# An antibody Fv against a DUF6950 protein from Limimaricola cinnabarinus

The starting design was an antibody Fv that met its target mainly through two light-chain loops, with the heavy chain alongside. The target was a DUF6950 domain-containing protein from Limimaricola cinnabarinus, possibly just one domain of it. All structures and binding changes described here were predicted by computation, and none was observed experimentally.

Target sequence: MAGRLQRGTHDCLTAACATSLALWGRDPLAGGPPRYRTFTAAQRIIRAAGGILAWSRQTFEGAGMRLTDTPGPGDLALIETSRAKGGATYALCIGTGEYAAKATDGLAIVQGEIIGAWAWE

Starting design: VH: EVKLVESGGGLVAPGGSLKLSCAASGFTFISLGDSWVRQTPEKRLEWVAYINKDGSEKYYPDTVKGRFTISRDNAKNTLYLQMSSLKSEDTAIYYCIRRVNGKHYWGQGTTLTVSS VL: DVLMTQTPLSLPVSLGDQASISCRSSQTIAGDYFVYYLEWYLQKPGQSPKLLIYRALLRFSGVPDRFSGSGSGTDFTLKISRVEAEDLGVYYCFQYFKNPHTFGGGTKLEIK

A model of the two together, with the target as the first chain:
């Protein structure tokens, strides 16, 4: 392969959206999952949209979700994981300030600042 | 409602010391990072201190490094700025800023004047 | 240090005009996912700076939808679609990606 997908973010996106679909009956990826095979291709898609937050807004709000700054349980979130690297992950809110994301062996509790969050109502 | 109230400003002679406090209320979440920002008489805004959630990381610009110390007391929900070796250039309005749930909240400011 | 350059320094307008304020960073203020660590503030006379836009793009709670933020890379823009009297004051951009965190020099939005 010409490059490597950043596994954590892609896995977290698809897992969080699948869980949202299972919980709410509505798919945040209504336009289909993003199509890329390399880290460079993923960066190109994200950059062309204006960054991961802009891409997420276009995607989730386009599917009918509402941007919120007070996510509740079951709401979709994009969480900062490292300020120094600009790292981020998709997760689901499970309680006040608590988020769950896909990890290698299941789910991990993620702590970090909200970059963006979305609810179906 | 998030509310931040600074206190401890005043008039100090050059070389003096002063400690600012910032009391916070209306938070339902722990602040993930706090800062002090000052505004000079020329209206320039300058970040002067940062502290993360548990106090394990602190950062200062070179203009105040070694003279200013930021600290926080999570039990009292209070942020502090200890200032020493004060110079006339430190004259400014000092704002506390707390980052809660991805957003920066600002207090009303407290004024420090360093003059002989 | 990341230098934040705002243009223009002063922006005279008539009420109802569109206004556009530019902010450029001397270095990238984003990581691999292009999360932009940029905020816009408005300071009215006698008040503390108030957050308008965070993450370059998102309106803070209570900010009217006539305000919008855009940009990528090192170039960022704040737009006001129809200026109202309450919008007058000094606008600042702010980066918090790299230490020290730095502000732009300000743009004064004022009546012609």
């Amino acid at each position: 392969m010409a490059g490597r997908l950043q596994r954590g973010t892609h896995d977290c996106l698809t897992a969080a959206c699948a869980t949202s679909l299972a919980l709410w009956g509505r798919d945040p990826l209504a336009g289909g999952p993003p199509r890329y095979r390399t880290f460079t291709a993923a960066q190109r898609i994200i950059r062309a949209a204006g960054g991961i937050l802009a891409w997420s807004r276009q995607t989730f709000e386009g599917a009918g979700m509402r941007l919120t700054d007070t996510p509740g349980p079951g709401d979709l979130a994009l969480i900062e994981t490292s300020r120094a690297k600009g790292g981020a992950t998709y997760a689901l809110c499970i309680g006040t300030g608590e988020y769950a994301a896909k990890a290698t062996d299941g789910l991990a509790i993620v702590q970090g600042e909200i970059i963006g969050a979305w609810a179906w109502e | 409602e998030v509310k931040l109230v600074e206190s401890g400003g005043g008039l100090v002679a050059p070389g003096g010391s002063l400690k600012l406090s910032c009391a916070a209320s209306g938070f339902t979440f722990i602040s993930l990072g706090d800062s002090w920002v000052r505004q000079t008489p020329e209206k320039r805004l300058e970040w002067v201190a940062y502290i993360n959630k548990d106090g394990s990381e602190k950062y200062y610009p070179d203009t105040v490094k070694g003279r200013f110390t930021i600290s926080r007391d999570n039990a009292k929900n209070t942020l502090y700025l200890q200032m020493s070796s004060l110079k006339s250039e430190d004259t400014a309005i000092y704002y506390c800023i707390r980052r809660v749930n991805g957003k920066h909240y600002w207090g009303q400011g407290t004024t420090l004047t360093v003059s002989s | 240090d990341v230098l934040m350059t705002q243009t223009p320094l002063s922006l005279p307008v008539s009420l109802g005009d569109q206004a556009s304020i530019s902010c450029r960073s001397s270095q990238t203020i984003a990581g691999d996912y292009f999360v932009y660590y940029l905020e816009w503030y408005l300071q009215k006379p006698g008040q503390s700076p108030k957050l308008l836009i965070y993450r370059a793009l998102l309106r803070f709670s209570g900010v009217p939808d006539r305000f919008s933020g855009s940009g990528s890379g090192t170039d960022f823009t704040l737009k006001i679609s129809r200026v109202e009297a309450e919008d007058l004051g000094v606008y600042y951009c702010f980066q918090y990606f790299k230490n020290p965190h730095t502000f732009g020099g300000g743009t004064k939005l004022e009546i012609k």

Numbering runs sequentially along each chain and follows no antibody scheme. Binder residues are labelled heavy or light, and all others belong to the target.

In CDR-L1, light Tyr33 lay against Ile52 and hydrogen-bonded to Thr9, while light Phe34 rested on helical Gln43 and Arg47. In CDR-L2, light Arg55, Leu57 and Leu58 gathered around Leu53. From CDR-H1, heavy Phe29 covered Thr96 and Gly97, and heavy Leu32 touched Glu113. Salt bridges joined heavy Arg99 and light Arg55 to Glu113, and heavy Lys103 to Asp69.

Each round mutated the parent, the best design up to that point, and was judged against it.

## Round 1: heavy R99K

In the presence of heavy R99K, predicted binding appeared diminished. Heavy Arg99, in CDR-H3, had formed a salt bridge with Glu113 despite lying near the like charge of Arg83. With lysine, the complex could no longer be placed reliably. Lysine keeps the charge but is shorter and lacks the broad guanidinium group, so reach or geometry may have mattered. The arginine stayed.

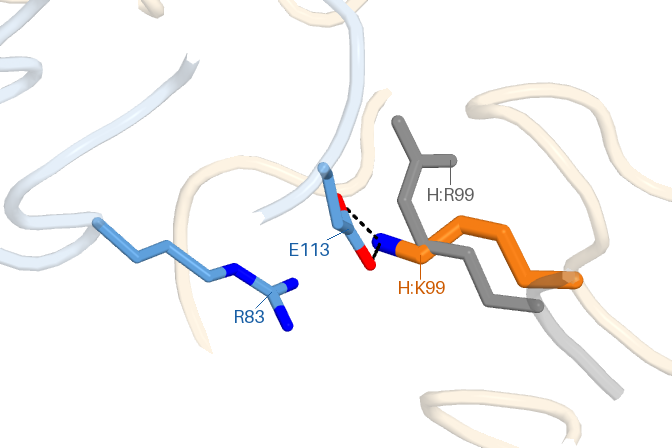
Heavy R99K beside target Arg83 and Glu113, with the old side chain gray, the new one orange and target residues blue. In every panel, a dashed line is a polar contact in that particular model; the discussion ignores those that don't recur across predictions.

## Round 2: light L58D

Light L58D was predicted to make a poorer binder. The leucine had rested against Leu53, Arg57 and Leu67, and the aspartate variant gave no trustworthy arrangement of the complex. Although Arg57 offered an opposite charge, a carboxylate probably cost too much to desolvate beside two leucines. The mutation was dropped.

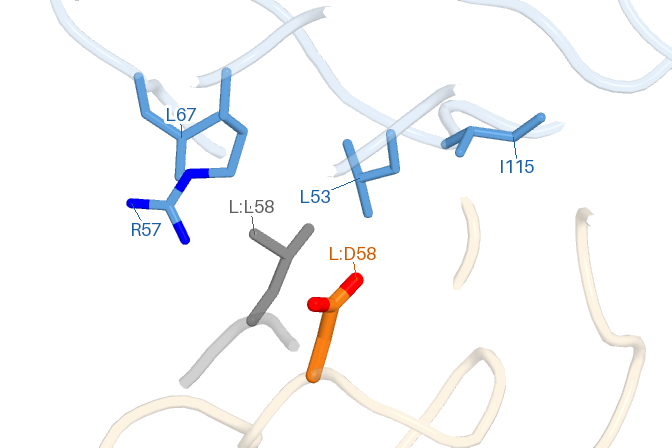
Light L58D with target Leu53, Arg57, Leu67 and Ile115.

## Round 3: light L58E

Light L58E was a predicted loss for binding. Glutamate reaches one carbon farther than aspartate, yet the binding mode was again uncertain. The two results suggested that this patch valued nonpolar contact above a possible pairing with Arg57. Light Leu58 remained.

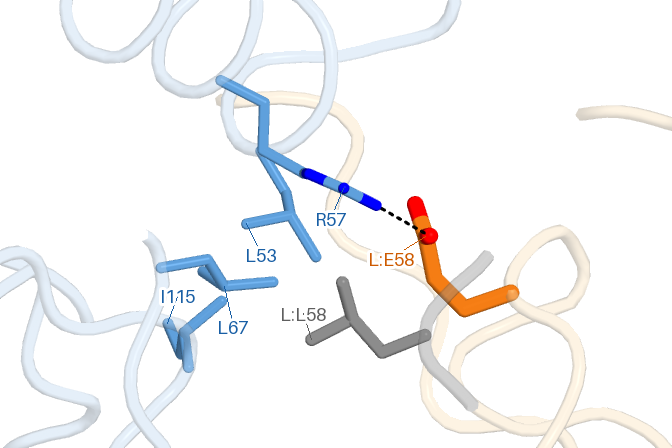
Light L58E with target Leu53, Arg57, Leu67 and Ile115.

## Round 4: heavy F29Y and light L57I

In this model, heavy F29Y with light L57I appeared to leave the Fv better at binding the target. Heavy Tyr29 covered Thr96 and Gly97 as phenylalanine had, and light Ile57 kept the leucine's contacts with Leu53 and Ala54. An added hydroxyl or a differently branched side chain could have refined the fit, but the unchanged contacts explained little, and neither mutation could be credited alone. Both entered the parent.

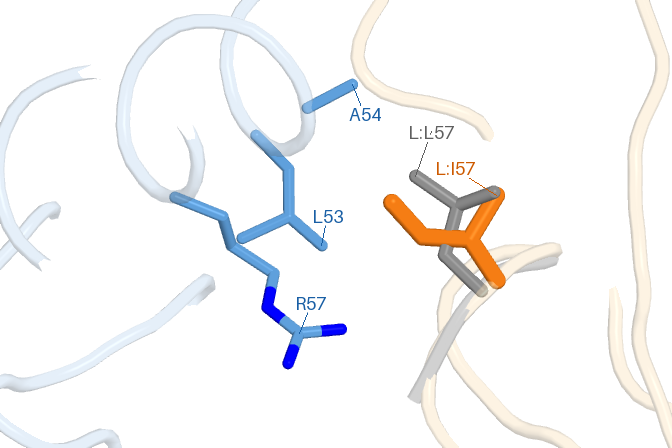
Light L57I with target Leu53, Ala54 and Arg57.

## Round 5: heavy L32Y

With heavy L32Y present, predicted binding appeared greatly enhanced. Leucine had touched only Glu113. Tyrosine lay against both Gly112 and Glu113 and hydrogen-bonded to the Gly112 backbone. Glycine leaves its backbone accessible, which plausibly suited a flat ring with a polar tip.

The gain came despite the loss of the light Arg55 salt bridge to Glu113 and of hydrogen bonds from heavy Asn101 to Asp69 and light Asp32 to Gln43. This design became the parent.

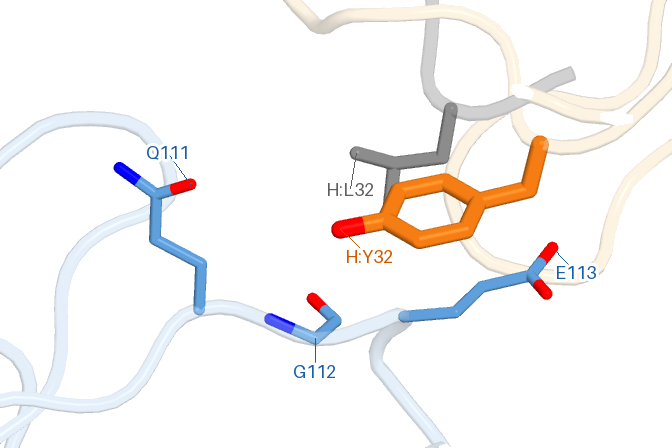
Heavy L32Y with target Gln111, Gly112 and Glu113.

## Round 6: heavy H104S and light R55Y

Heavy H104S with light R55Y probably made a better binder, by prediction. Neither histidine nor serine at heavy 104 touched the target consistently. Light Arg55 had by now paired with Glu80 and bonded to the Ile114 backbone. Tyrosine gave up both links but kept the contacts with Leu53 and Ile115, nonpolar neighbours that may have suited a ring better.

Elsewhere, heavy Tyr29 reached Ile114, heavy Lys103 gained a salt bridge to Asp69, and light Asp32 recovered its bond to Gln43, while heavy Arg99 lost Glu113. The benefit could not be divided between the mutations, and both were carried forward.

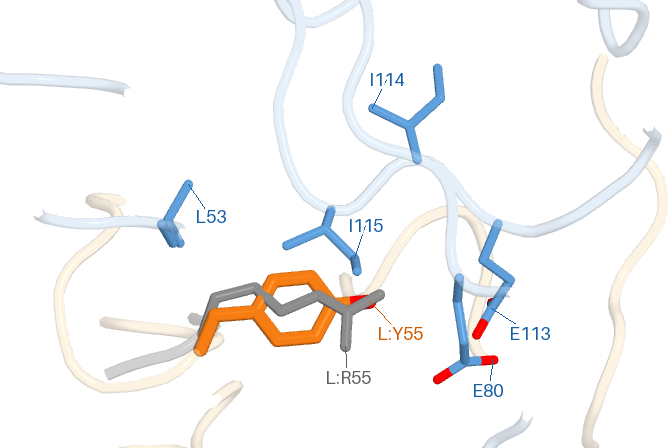
Light R55Y with target Leu53, Glu80, Glu113, Ile114 and Ile115.

## Round 7: heavy Y29H and Y32T

Heavy Y29H with heavy Y32T was a computed loss for binding. Where tyrosine had spanned Thr96, Gly97 and Ile114, heavy His29 only grazed Thr96. Heavy Thr32 hydrogen-bonded to Glu113 but no longer reached Gly112, and the heavy Lys103 salt bridge disappeared. The smaller side chains apparently covered too little of these loops. Both tyrosines were retained.

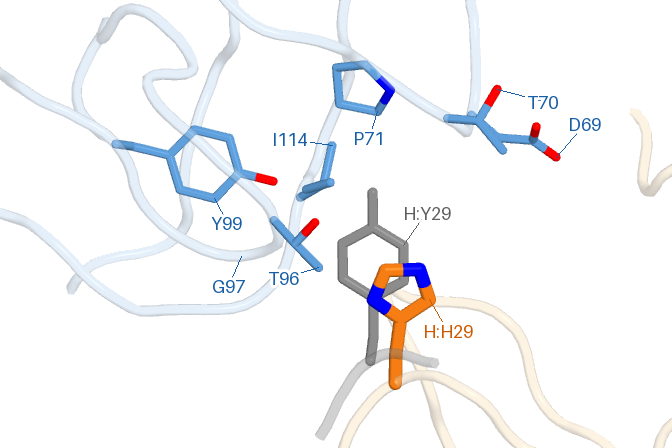
Heavy Y29H with target Asp69, Thr70, Pro71, Thr96, Gly97, Tyr99 and Ile114.

## Round 8: heavy Y29L and N101W

In the model, heavy Y29L with heavy N101W left the Fv worse at binding. Like histidine, heavy Leu29 merely brushed Thr96. In CDR-H3, heavy Trp101 kept the main-chain bond to Glu113 and the contact with Ile114, and added Asp69 and Pro71, but lost the asparagine's hydrogen bond to the Ile114 backbone. The extra surface seemingly did not repay the losses at the two sites. The parent was unchanged.

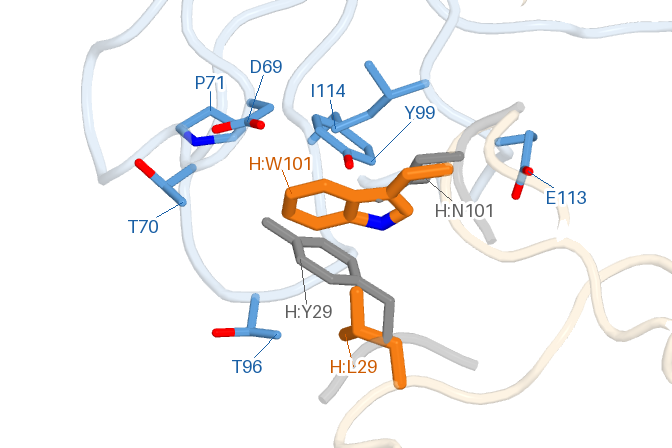
Heavy N101W and Y29L with target Asp69, Thr70, Pro71, Thr96, Tyr99, Glu113 and Ile114.

## Round 9: light Y33F and F34K

In the presence of light Y33F and F34K, modelled binding appeared weaker. Light Phe33 still met Ile52 and Gly87 and touched Leu5, but without a hydroxyl it lost the bond to Thr9. Light Lys34 left the helical surface of Gln43, Ile46 and Arg47 for Gly51, perhaps repelled by the arginine. New contacts elsewhere, including a main-chain bond between light Asp32 and Lys85, did not compensate. Neither mutation was kept.

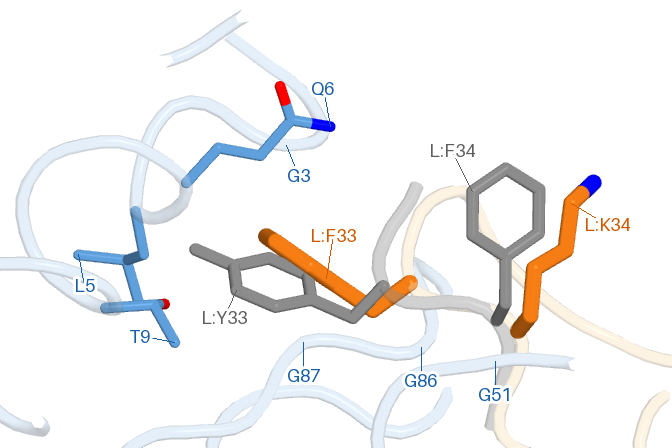
Light Y33F and F34K with target Gly3, Leu5, Gln6, Thr9, Gly51, Gly86 and Gly87.

## Round 10: light I57V and Y96D

The prediction marked light I57V with light Y96D as a likely worse binder. Valine, one carbon smaller, held Leu53 but lost Ala54. In CDR-L3, light Asp96 replaced the ring's contact with Arg83 by a salt bridge and a backbone hydrogen bond. Heavy Arg99 regained its bridge to Glu113, while light Asp32 lost its bond to Gln43. Ion pairs must compete with water, which may be why they did not offset the lost packing. The pair was set aside.

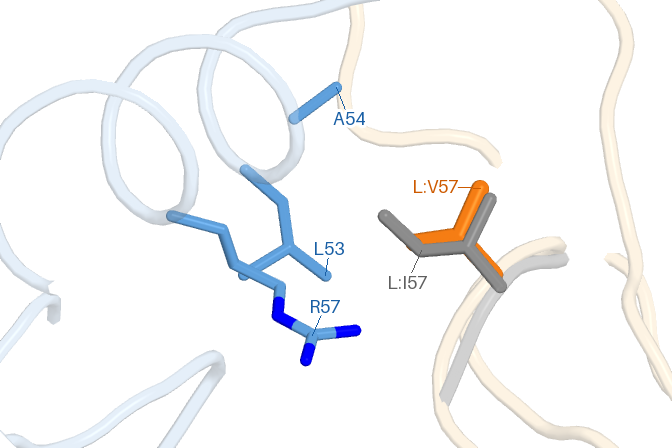
Light I57V with target Leu53, Ala54 and Arg57.

## Round 11: light F34M and L58Y

Light F34M with light L58Y was a large predicted loss for binding. Light Met34 kept Ile46 and Arg47 but gave up Gln43. Light Tyr58 retained Leu53 and Arg57 and also reached Leu67, which leucine no longer touched in this parent. Such modest contact changes did not explain the size of the drop. A flexible chain replacing a ring, or crowding by the tyrosine, could have contributed. The parent stood.

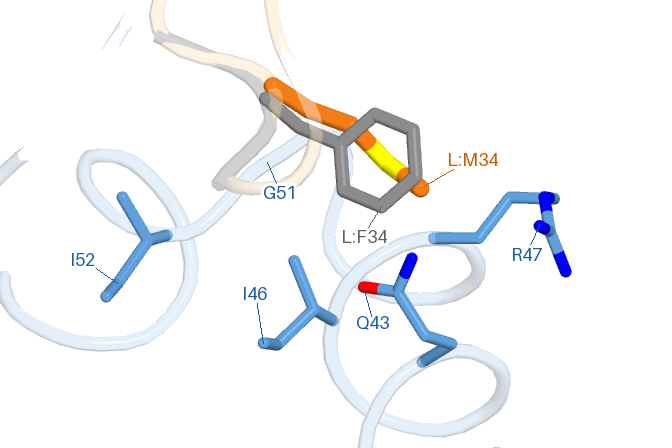
Light F34M with target Gln43, Ile46, Arg47, Gly51 and Ile52.

## Round 12: light F34G and Y55R

In this model, light F34G with light Y55R appeared to make the Fv a poorer binder. Glycine abandoned the helical contacts and only skimmed Gly3 and residues 50 to 52. The restored light Arg55 kept Leu53 and Ile115 and bonded to the Ile114 backbone. Light Asp32 traded Gln43 for Lys85, light Tyr37 gained Gly86, and light Tyr96 lost Arg83. Removing the phenyl ring was a plausible cause, so this was no clean test of the reversion. Both mutations were discarded.

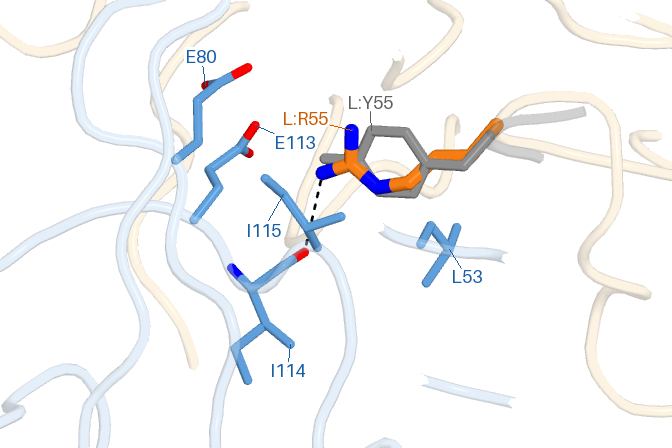
Light Y55R with target Leu53, Glu80, Glu113, Ile114 and Ile115.

## Round 13: heavy Y32W and light Y36D

With heavy Y32W and light Y36D, predicted binding appeared reduced. Heavy Trp32 extended its coverage to Gln111 but, like leucine and threonine, made no hydrogen bond to the Gly112 backbone. Light Tyr36 had only brushed Gly50 and Gly51, and aspartate made no lasting contact. The light Asp32 bond to Gln43 was also lost. The result fitted a preference for the tyrosine hydroxyl over sheer size at heavy 32, without isolating it. The parent was retained.

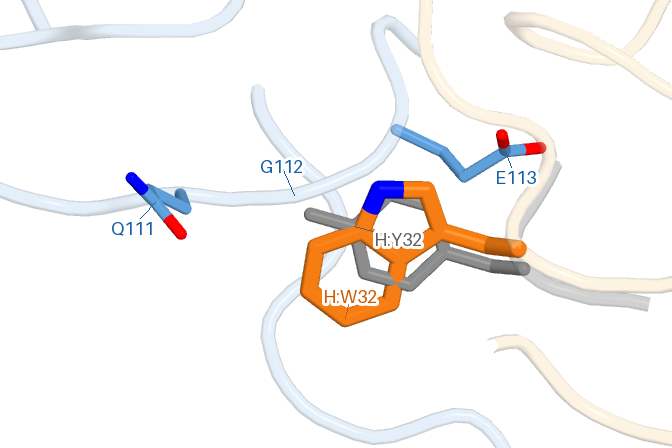
Heavy Y32W with target Gln111, Gly112 and Glu113.

## Round 14: light Y33D and F34E

Light Y33D with light F34E was expected to give a weaker binder. Light Asp33 touched Ile52 and bonded to the Ala88 backbone, but lost Thr9, Gly87 and the main-chain bond with Ile52. Light Glu34 gained a salt bridge to Arg47 and a hydrogen bond to Gln43, but left Ile46, and light Asp32 lost its own bond to Gln43. Complementary polar groups apparently could not replace two aromatic rings. Neither mutation was adopted.

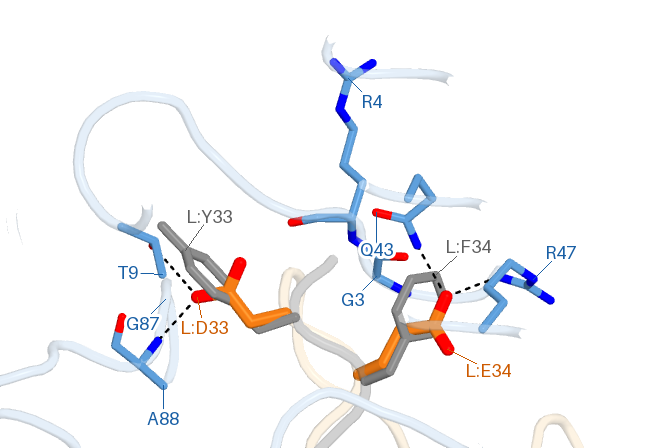
Light Y33D and F34E with target Gly3, Arg4, Thr9, Gln43, Arg47, Gly87 and Ala88.

## The final design

The best design came from round 6 and carried heavy F29Y, L32Y and H104S with light R55Y and L57I. It was predicted to bind far better than the start, through a confidently modelled interface.

Final design: VH: EVKLVESGGGLVAPGGSLKLSCAASGFTYISYGDSWVRQTPEKRLEWVAYINKDGSEKYYPDTVKGRFTISRDNAKNTLYLQMSSLKSEDTAIYYCIRRVNGKSYWGQGTTLTVSS VL: DVLMTQTPLSLPVSLGDQASISCRSSQTIAGDYFVYYLEWYLQKPGQSPKLLIYYAILRFSGVPDRFSGSGSGTDFTLKISRVEAEDLGVYYCFQYFKNPHTFGGGTKLEIK

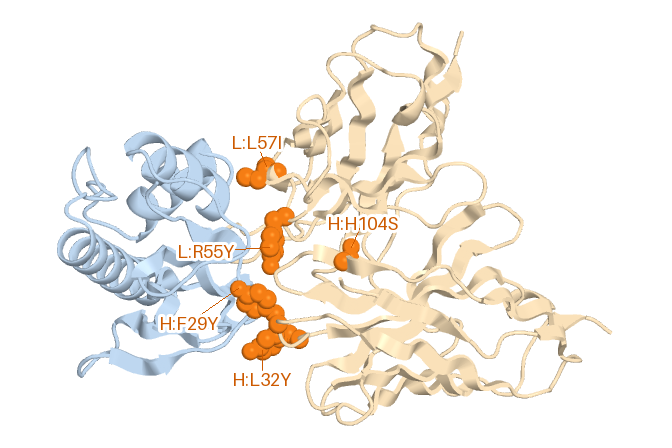
The final complex, with the target pale blue, the binder pale orange and side chains that differ from the start as orange spheres.

## What the target wants from a binder

The predictions favored aromatic coverage anchored by well-placed hydrogen bonds. The clearest case was tyrosine at heavy 32, bonded to the Gly112 backbone. Evidence from paired mutations also favored tyrosine at heavy 29 over Thr96, Gly97 and Ile114, tyrosine at light 33 between Thr9 and Ile52, and phenylalanine at light 34 against Gln43, Ile46 and Arg47.

Around Leu53, the preferred set was uncharged: tyrosine at light 55, isoleucine at light 57 and leucine at light 58. The best design also kept heavy Asn101 bonded to the Glu113 and Ile114 loop, heavy Lys103 paired with Asp69, and light Tyr37 and Tyr96 against Arg83. Arginine was preferred to lysine at heavy 99, although that test preceded the loss of its salt bridge.

The predictions argued against acids at light 58, against shrinking the interface rings, and against trading them for salt bridges. Added bulk was no guarantee either, since both designs that introduced tryptophan were predicted to bind less well.